The target was a calponin-homology (CH) domain-containing protein from Adineta steineri: MTSRNVRGGGAMGGGGAAKAGGEQGGNAAANPTTIKERLLAWCQQATQGYQHVNVTNFSSSWADGMAFCALVHHYLPTSINYEALNPKDRRKNFEIAFKAAEDHGCAPLLDVNDMIEMGNKPDWKCVFTYIQSLYKHFVMMPQAMAARAAATQAGSH

The starting design was a 67-residue minibinder: SMLEEALERFIEALENGEDMTREEKYGGFERFVLLALSLPGVTPSEIREKFRRAADAIDADLAADAQ

Predicted complex (target, then binder):
């Protein structure tokens, strides 16, 4: 079955779906999920199996830079030597991840100094914005190009 | 553009303290991000500025809601 049932749309099912939340364990298809929840599920899937990474939010999970490195490495495995990273070298981790992403066309929306200054609880809005831009770059743009290529191939006859 | 004007109206609604629930503010911010990232020709600097302003407006409202 599809993981989409868990991550549902950010279309807030007319606020009432959230208010009907007394139902436990229901499939996601009956209870739409937010944009943030879908993006979080994507992060968890993309970073599955990466040492030192356990993404559960858009704040503390990203504070040491390892989750950014893992996410970028998942899509760009030659851009980062993941096994050489150290969770304690936070500034270096941010620099590596943001540089690798920028070199591949992702806008540099986060500043390393700002991330360091925010410490263990970075502003989730800043992190979410950057991660959404990575999702657009790694997932949405390639899917749009693949769909266009398929349509062109189908029309060649 | 009408999309740029809609994004600006959202930021202004946050800054003016219009009656929105926490869920409406967060959901609105999430939609704001999707739409702003879709704008053609916007530089990284302009994107960062739009997001900082929206984020600051939400933080100002949530300071009164501090748990």
């Amino acid at each position: 079955m599809t993981s989409r049932n868990v991550r549902g749309g950010g279309a807030m099912g007319g606020g009432g779906a959230a208010k009907a939340g007394g139902e436990q364990g229901g499939n996601a298809a009956a209870n739409p999920t937010t944009i943030k929840e879908r993006l979080l599920a994507w992060c968890q899937q993309a970073t599955q199996g990466y040492q030192h990474v356990n993404v559960t939010n858009f704040s503390s999970s990203w504070a040491d830079g390892m989750a950014f490195c893992a996410l970028v490495h998942h899509y760009l495995p030659t851009s980062i030597n993941y096994e050489a990273l150290n969770p304690k070298d936070r500034r270096k981790n941010f620099e590596i991840a943001f540089k690798a992403a920028e070199d591949h066309g992702c806008a540099p929306l986060l500043d390393v100094n700002d991330m360091i200054e925010m410490g263990n609880k970075p502003d989730w809005k800043c992190v979410f914005t950057y991660i959404q831009s990575l999702y657009k770059h790694f997932v949405m743009m390639p899917q749009a190009m693949a769909a266009r290529a398929a349509a062109t191939q189908a029309g060649s006859h | 553009s009408m999309l740029e004007e809609a994004l600006e109206r959202f930021i202004e609604a946050l800054e003016n303290g219009e009656d929105m629930t926490r869920e409406e503010k967060y959901g609105g911010f999430e939609r704001f991000v999707l739409l702003a990232l879709s704008l053609p020709g916007v530089t990284p600097s302009e994107i960062r500025e739009k997001f900082r302003r929206a984020a600051d407006a939400i933080d100002a409202d949530l300071a009164a809601d501090a748990q």

The site comprised the target's helical residues I35, K36, W124, K125, F128, T129, Q132, S133 and K136, and loop residues T34, A107, P108, L109 and D123. The binder faced it with helices 2 and 3. All structures and binding effects here were model predictions, not experimental findings. Each step made one mutation in the incumbent, the best design so far.

## Step 1: E30F

Binder E30, in helix 2, lay against target I35, K36 and F128 and hydrogen-bonded to the K36 backbone. Variant E30F showed a large loss in predicted affinity. No reliable pose emerged, plausibly because a phenyl ring could neither accept that hydrogen bond nor complement the lysine's charge.

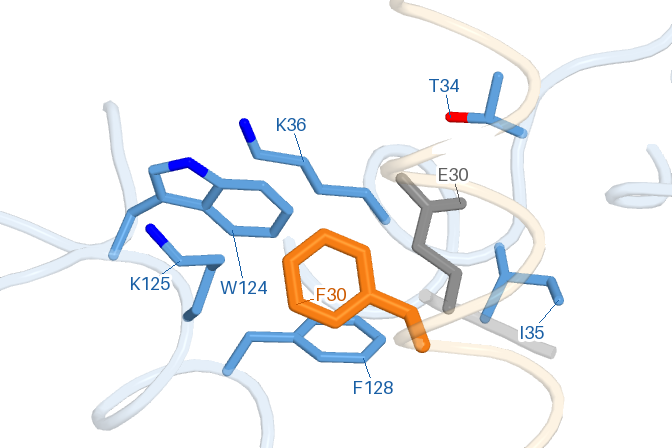
E30F overlaid on the earlier pose, with the old side chain gray, the new one orange and target residues, including I35, K36 and F128, blue. Each close-up shows one of several predicted models, with close polar atoms joined by dashes; some don't hold up in repeat predictions, and the text doesn't count them.

## Step 2: L37A

Binder L37, in helix 2, touched target Q132 and S133 and made a backbone hydrogen bond with K136. L37A was expected to weaken binding greatly. The binder could not be placed with confidence. Since alanine retains the backbone groups, lost side-chain packing was the likelier cause.

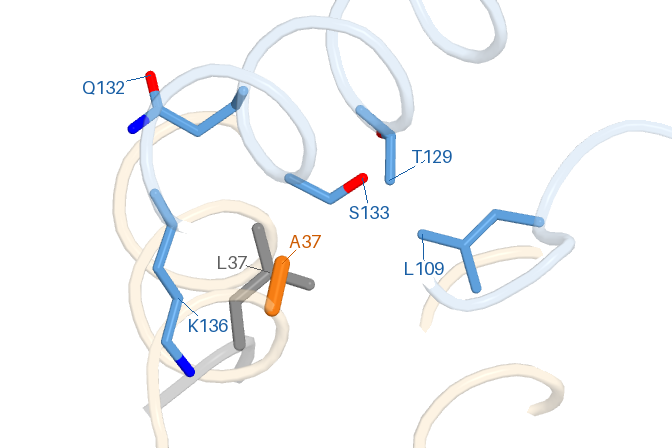
L37A overlaid on the earlier pose, beside target Q132, S133 and K136.

## Step 3: A55G

Binder A55, in helix 3, rested on target K125. A55G was computed to be strongly unfavorable. The complex became uncertain, perhaps because glycine removed the contacting methyl group and loosened the helix.

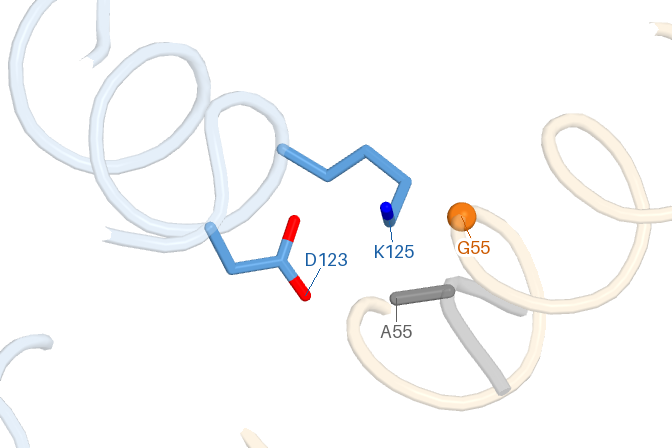
A55G with target D123 and K125.

## Step 4: I47F

Binder I47, in helix 3, met the target's loop residue L109. With I47F, predicted binding fell far below the incumbent's. No dependable arrangement was found, and the rigid ring may have been too bulky for this contact.

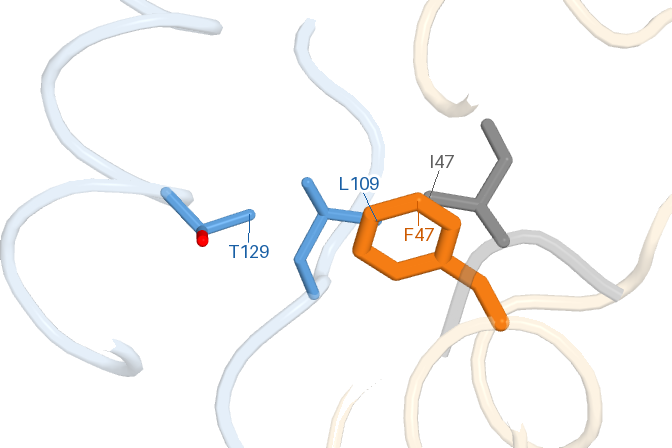
I47F with target L109 and T129.

## Step 5: D59S

Binder D59, in helix 3, formed a salt bridge with target K125 while lying near the like-charged target D123. The modelled consequence of D59S was much worse binding. The pose was unresolved, suggesting that the salt bridge outweighed any relief from repulsion.

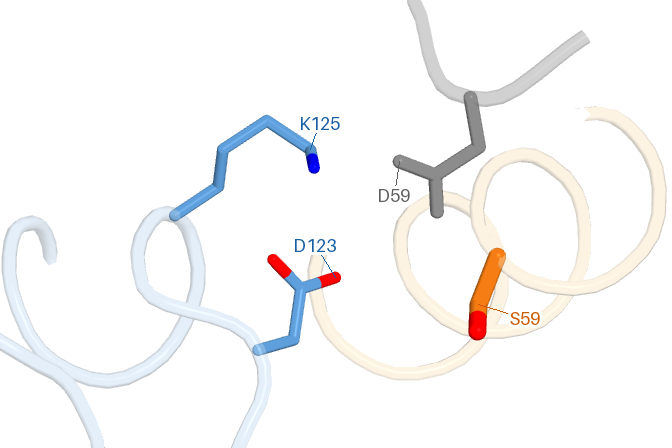
D59S overlaid on the earlier pose, beside target D123 and K125.

## Step 6: I47L

Binder I47, against target L109, was next changed to leucine. With I47L, the binder was predicted to bind far more avidly, and this variant became the incumbent. L47 still touched L109, so the contacts alone did not explain the gain. Leucine favors helices and may have fitted better than either β-branched isoleucine or the larger phenylalanine.

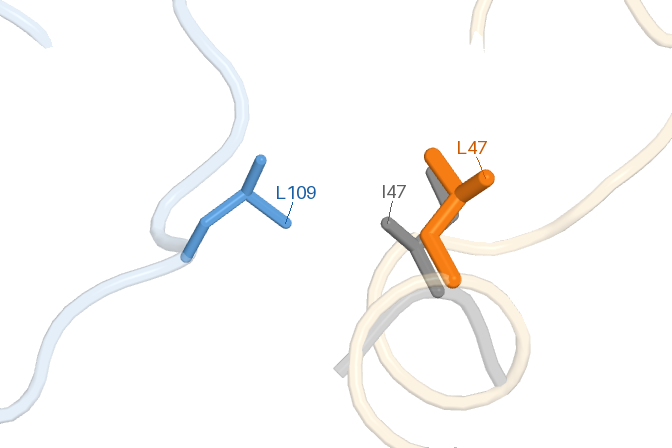
I47L with target L109.

## Step 7: F51Y

Binder F51, in helix 3, leaned on target T129. Variant F51Y registered a steep loss in computed affinity. It yielded no trustworthy pose, possibly because the added hydroxyl would be crowded or buried without a partner.

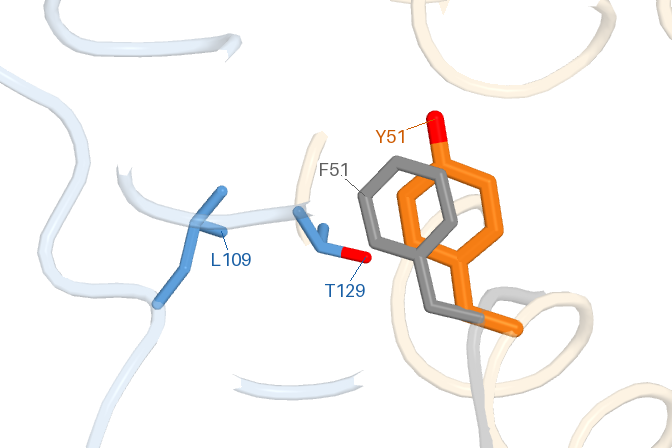
F51Y overlaid on the earlier pose, beside target L109 and T129.

## Step 8: R31V

Binder R31, in helix 2, only grazed target I35. R31V was expected to weaken binding severely. The binder's placement became uncertain, which so marginal a contact did not explain. Valine's low helix propensity may have contributed.

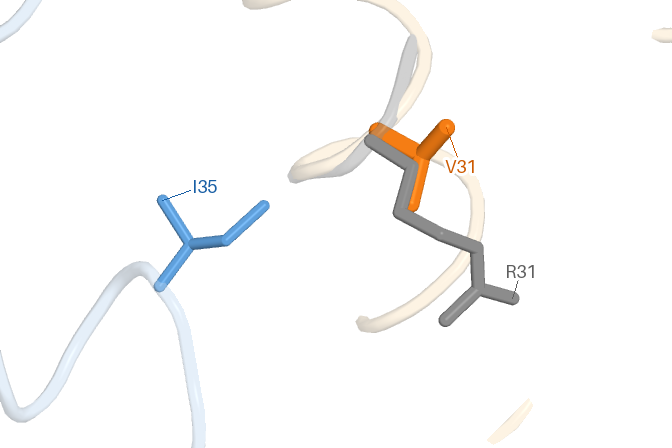
R31V with target I35.

## Step 9: F29L

Binder F29, in helix 2, sat against target W124 and K125. F29L was predicted to be highly unfavorable. No convincing complex resulted. Although hydrophobic, leucine probably could not replace a broad aromatic face against the indole and the lysine's carbon chain.

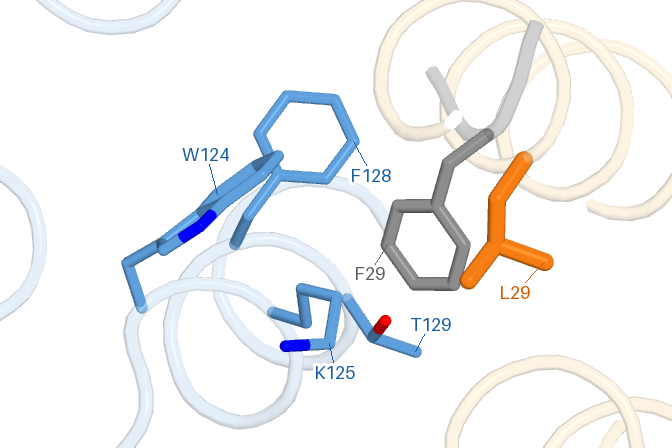
F29L overlaid on the earlier pose, beside target W124, K125, F128 and T129.

## Step 10: Y26E

Binder Y26, in helix 2, also contacted target W124. Y26E raised modelled binding above the incumbent's and was carried forward with I47L. E26 kept the W124 contact, so a ring appeared unnecessary here. Its negative charge may have suited the nearby target K36.

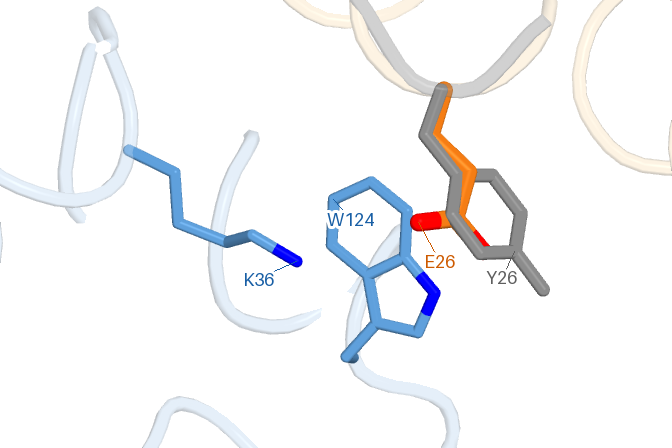
Y26E with target K36 and W124.

## Step 11: I58R

Binder I58, in helix 3, pressed against target K125. The predicted consequence of I58R was far worse binding. Its contacts could not be assigned reliably, but a positive charge beside the lysine would probably be repelled.

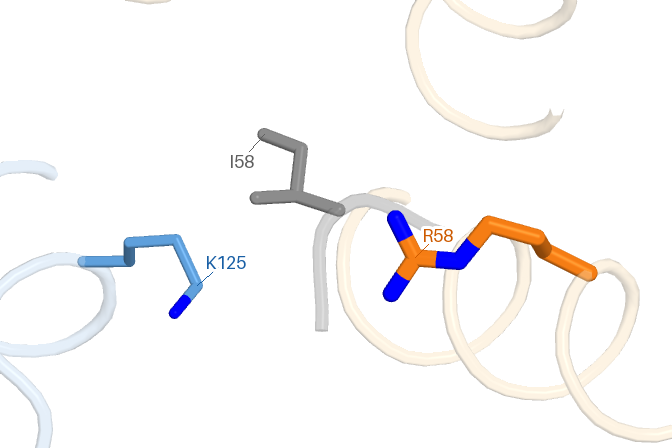
I58R overlaid on the earlier pose, beside target K125.

## Step 12: R31I

Binder R31, at the fringe of target I35, was this time changed to isoleucine. With R31I, the binder was expected to bind about as before, and the incumbent was retained. I31 likewise only brushed target I35, although the pose shifted. Because isoleucine is also β-branched, branching alone could not account for the valine result, and the contacts left the difference unexplained.

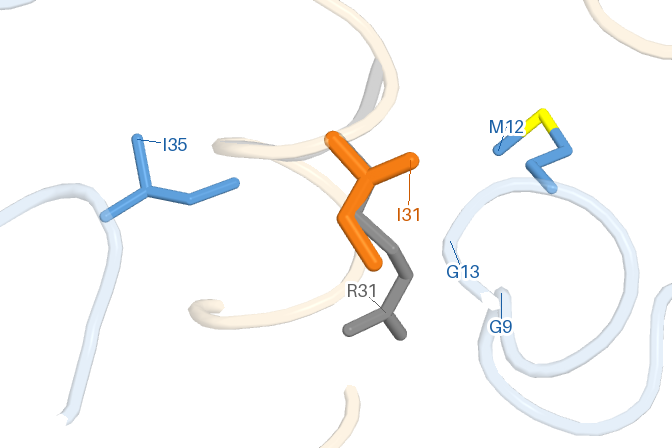
R31I with the old binder overlaid on the new pose, beside target G9, M12, G13 and I35.

## Step 13: F29Q

Binder F29, in contact with target W124 and K125, was replaced by glutamine. Variant F29Q showed a large drop in predicted affinity. As with leucine, no clear pose emerged. Losses with both a polar and an aliphatic replacement suggested that the ring itself mattered.

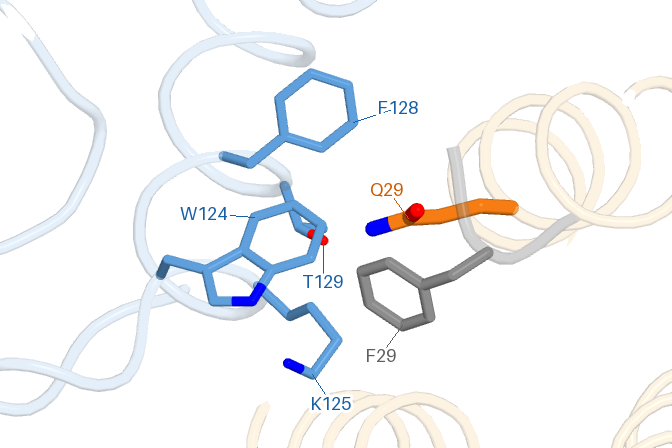
F29Q with target W124, K125, F128 and T129.

## Step 14: P44L

Binder P44, in helix 3, nestled against target A107 and P108. P44L was expected to weaken binding and was not kept. L44 touched target P108 and L109 instead, while binder L47 and R48 both lost their contact with L109. The longer side chain seemed to have displaced its neighbors from the loop.

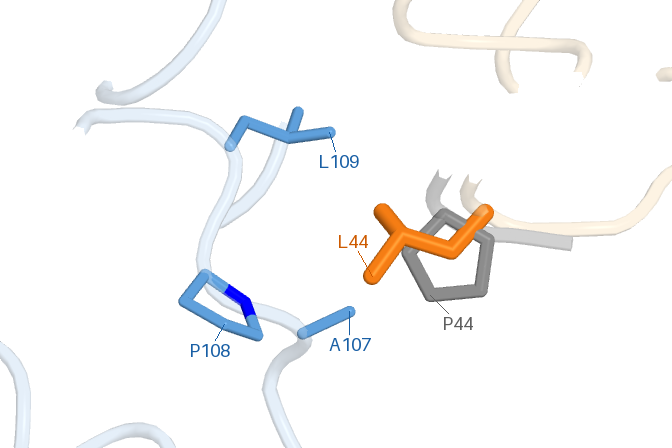
P44L with target A107, P108 and L109.

## Step 15: I58L

Binder I58, alongside target K125, was changed to leucine. I58L was computed to be strongly favorable and joined I47L and Y26E in the incumbent. L58 kept the K125 contact, and elsewhere binder E30 gained a salt bridge with target K36. Uncharged, unlike arginine, and branched differently from isoleucine, leucine may have let the whole interface settle more closely.

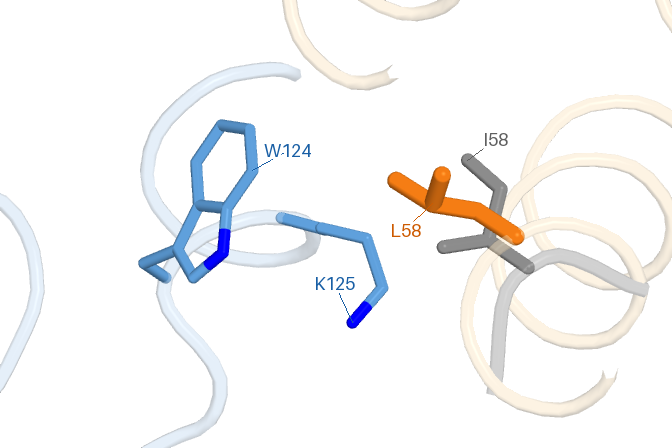
I58L with target W124 and K125.

## Step 16: R48Y

Binder R48, in helix 3, hydrogen-bonded to the backbone of target P108 and lay against L109. R48Y left predicted binding about level with the incumbent's, and arginine stayed. Y48 kept the L109 contact and hydrogen-bonded to target D114 instead, so one polar contact may have compensated for the other.

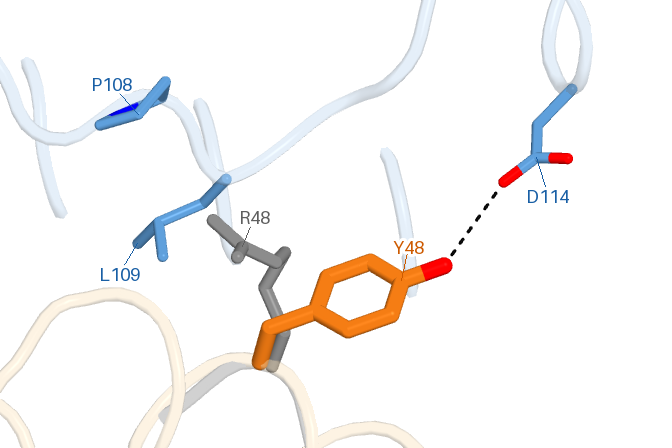
R48Y with target P108, L109 and D114.

## The final design and the target's preferences

The best design carried Y26E, I47L and I58L: SMLEEALERFIEALENGEDMTREEKEGGFERFVLLALSLPGVTPSELREKFRRAADALDADLAADAQ

Its predicted binding ranked far above that of the start, and its interface was modelled with confidence. Binder E26 and E30 both formed salt bridges with target K36.

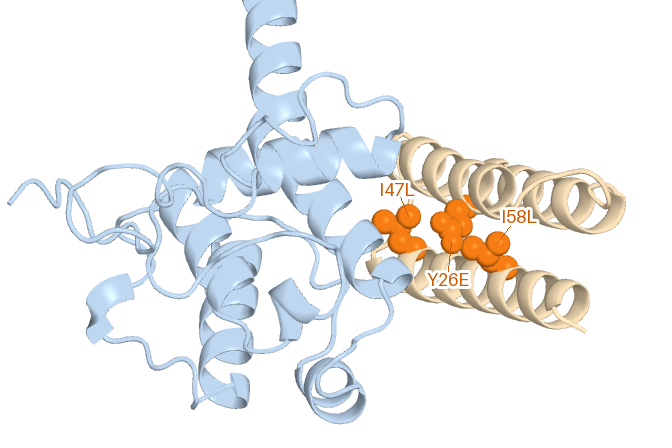
The final complex, with the target pale blue, the binder pale orange and the side chains changed by Y26E, I47L and I58L as orange spheres.

On binder helix 2, the predictions favored glutamates at 26 and 30 facing target K36, phenylalanine at 29 against target W124 and K125, and leucine at 37 against target Q132 and S133. Binder V33 and L34 added nonpolar packing but were never varied.

On helix 3, they favored surrounding target K125 with alanine at 55, leucine at 58 and aspartate at 59, and keeping phenylalanine at 51 on target T129. The target's A107–L109 loop was best matched by proline at binder position 44 and leucine at 47, with arginine or tyrosine at 48. At both 47 and 58, leucine far outranked its isomer isoleucine, suggesting that shape mattered beyond hydrophobicity.

In the binder, the predictions argued against added bulk at 44, 47 or 51, a positive charge at 58, valine at 31, trimming 37 or 55, and removing the ring at 29 or the acid at 30 or 59.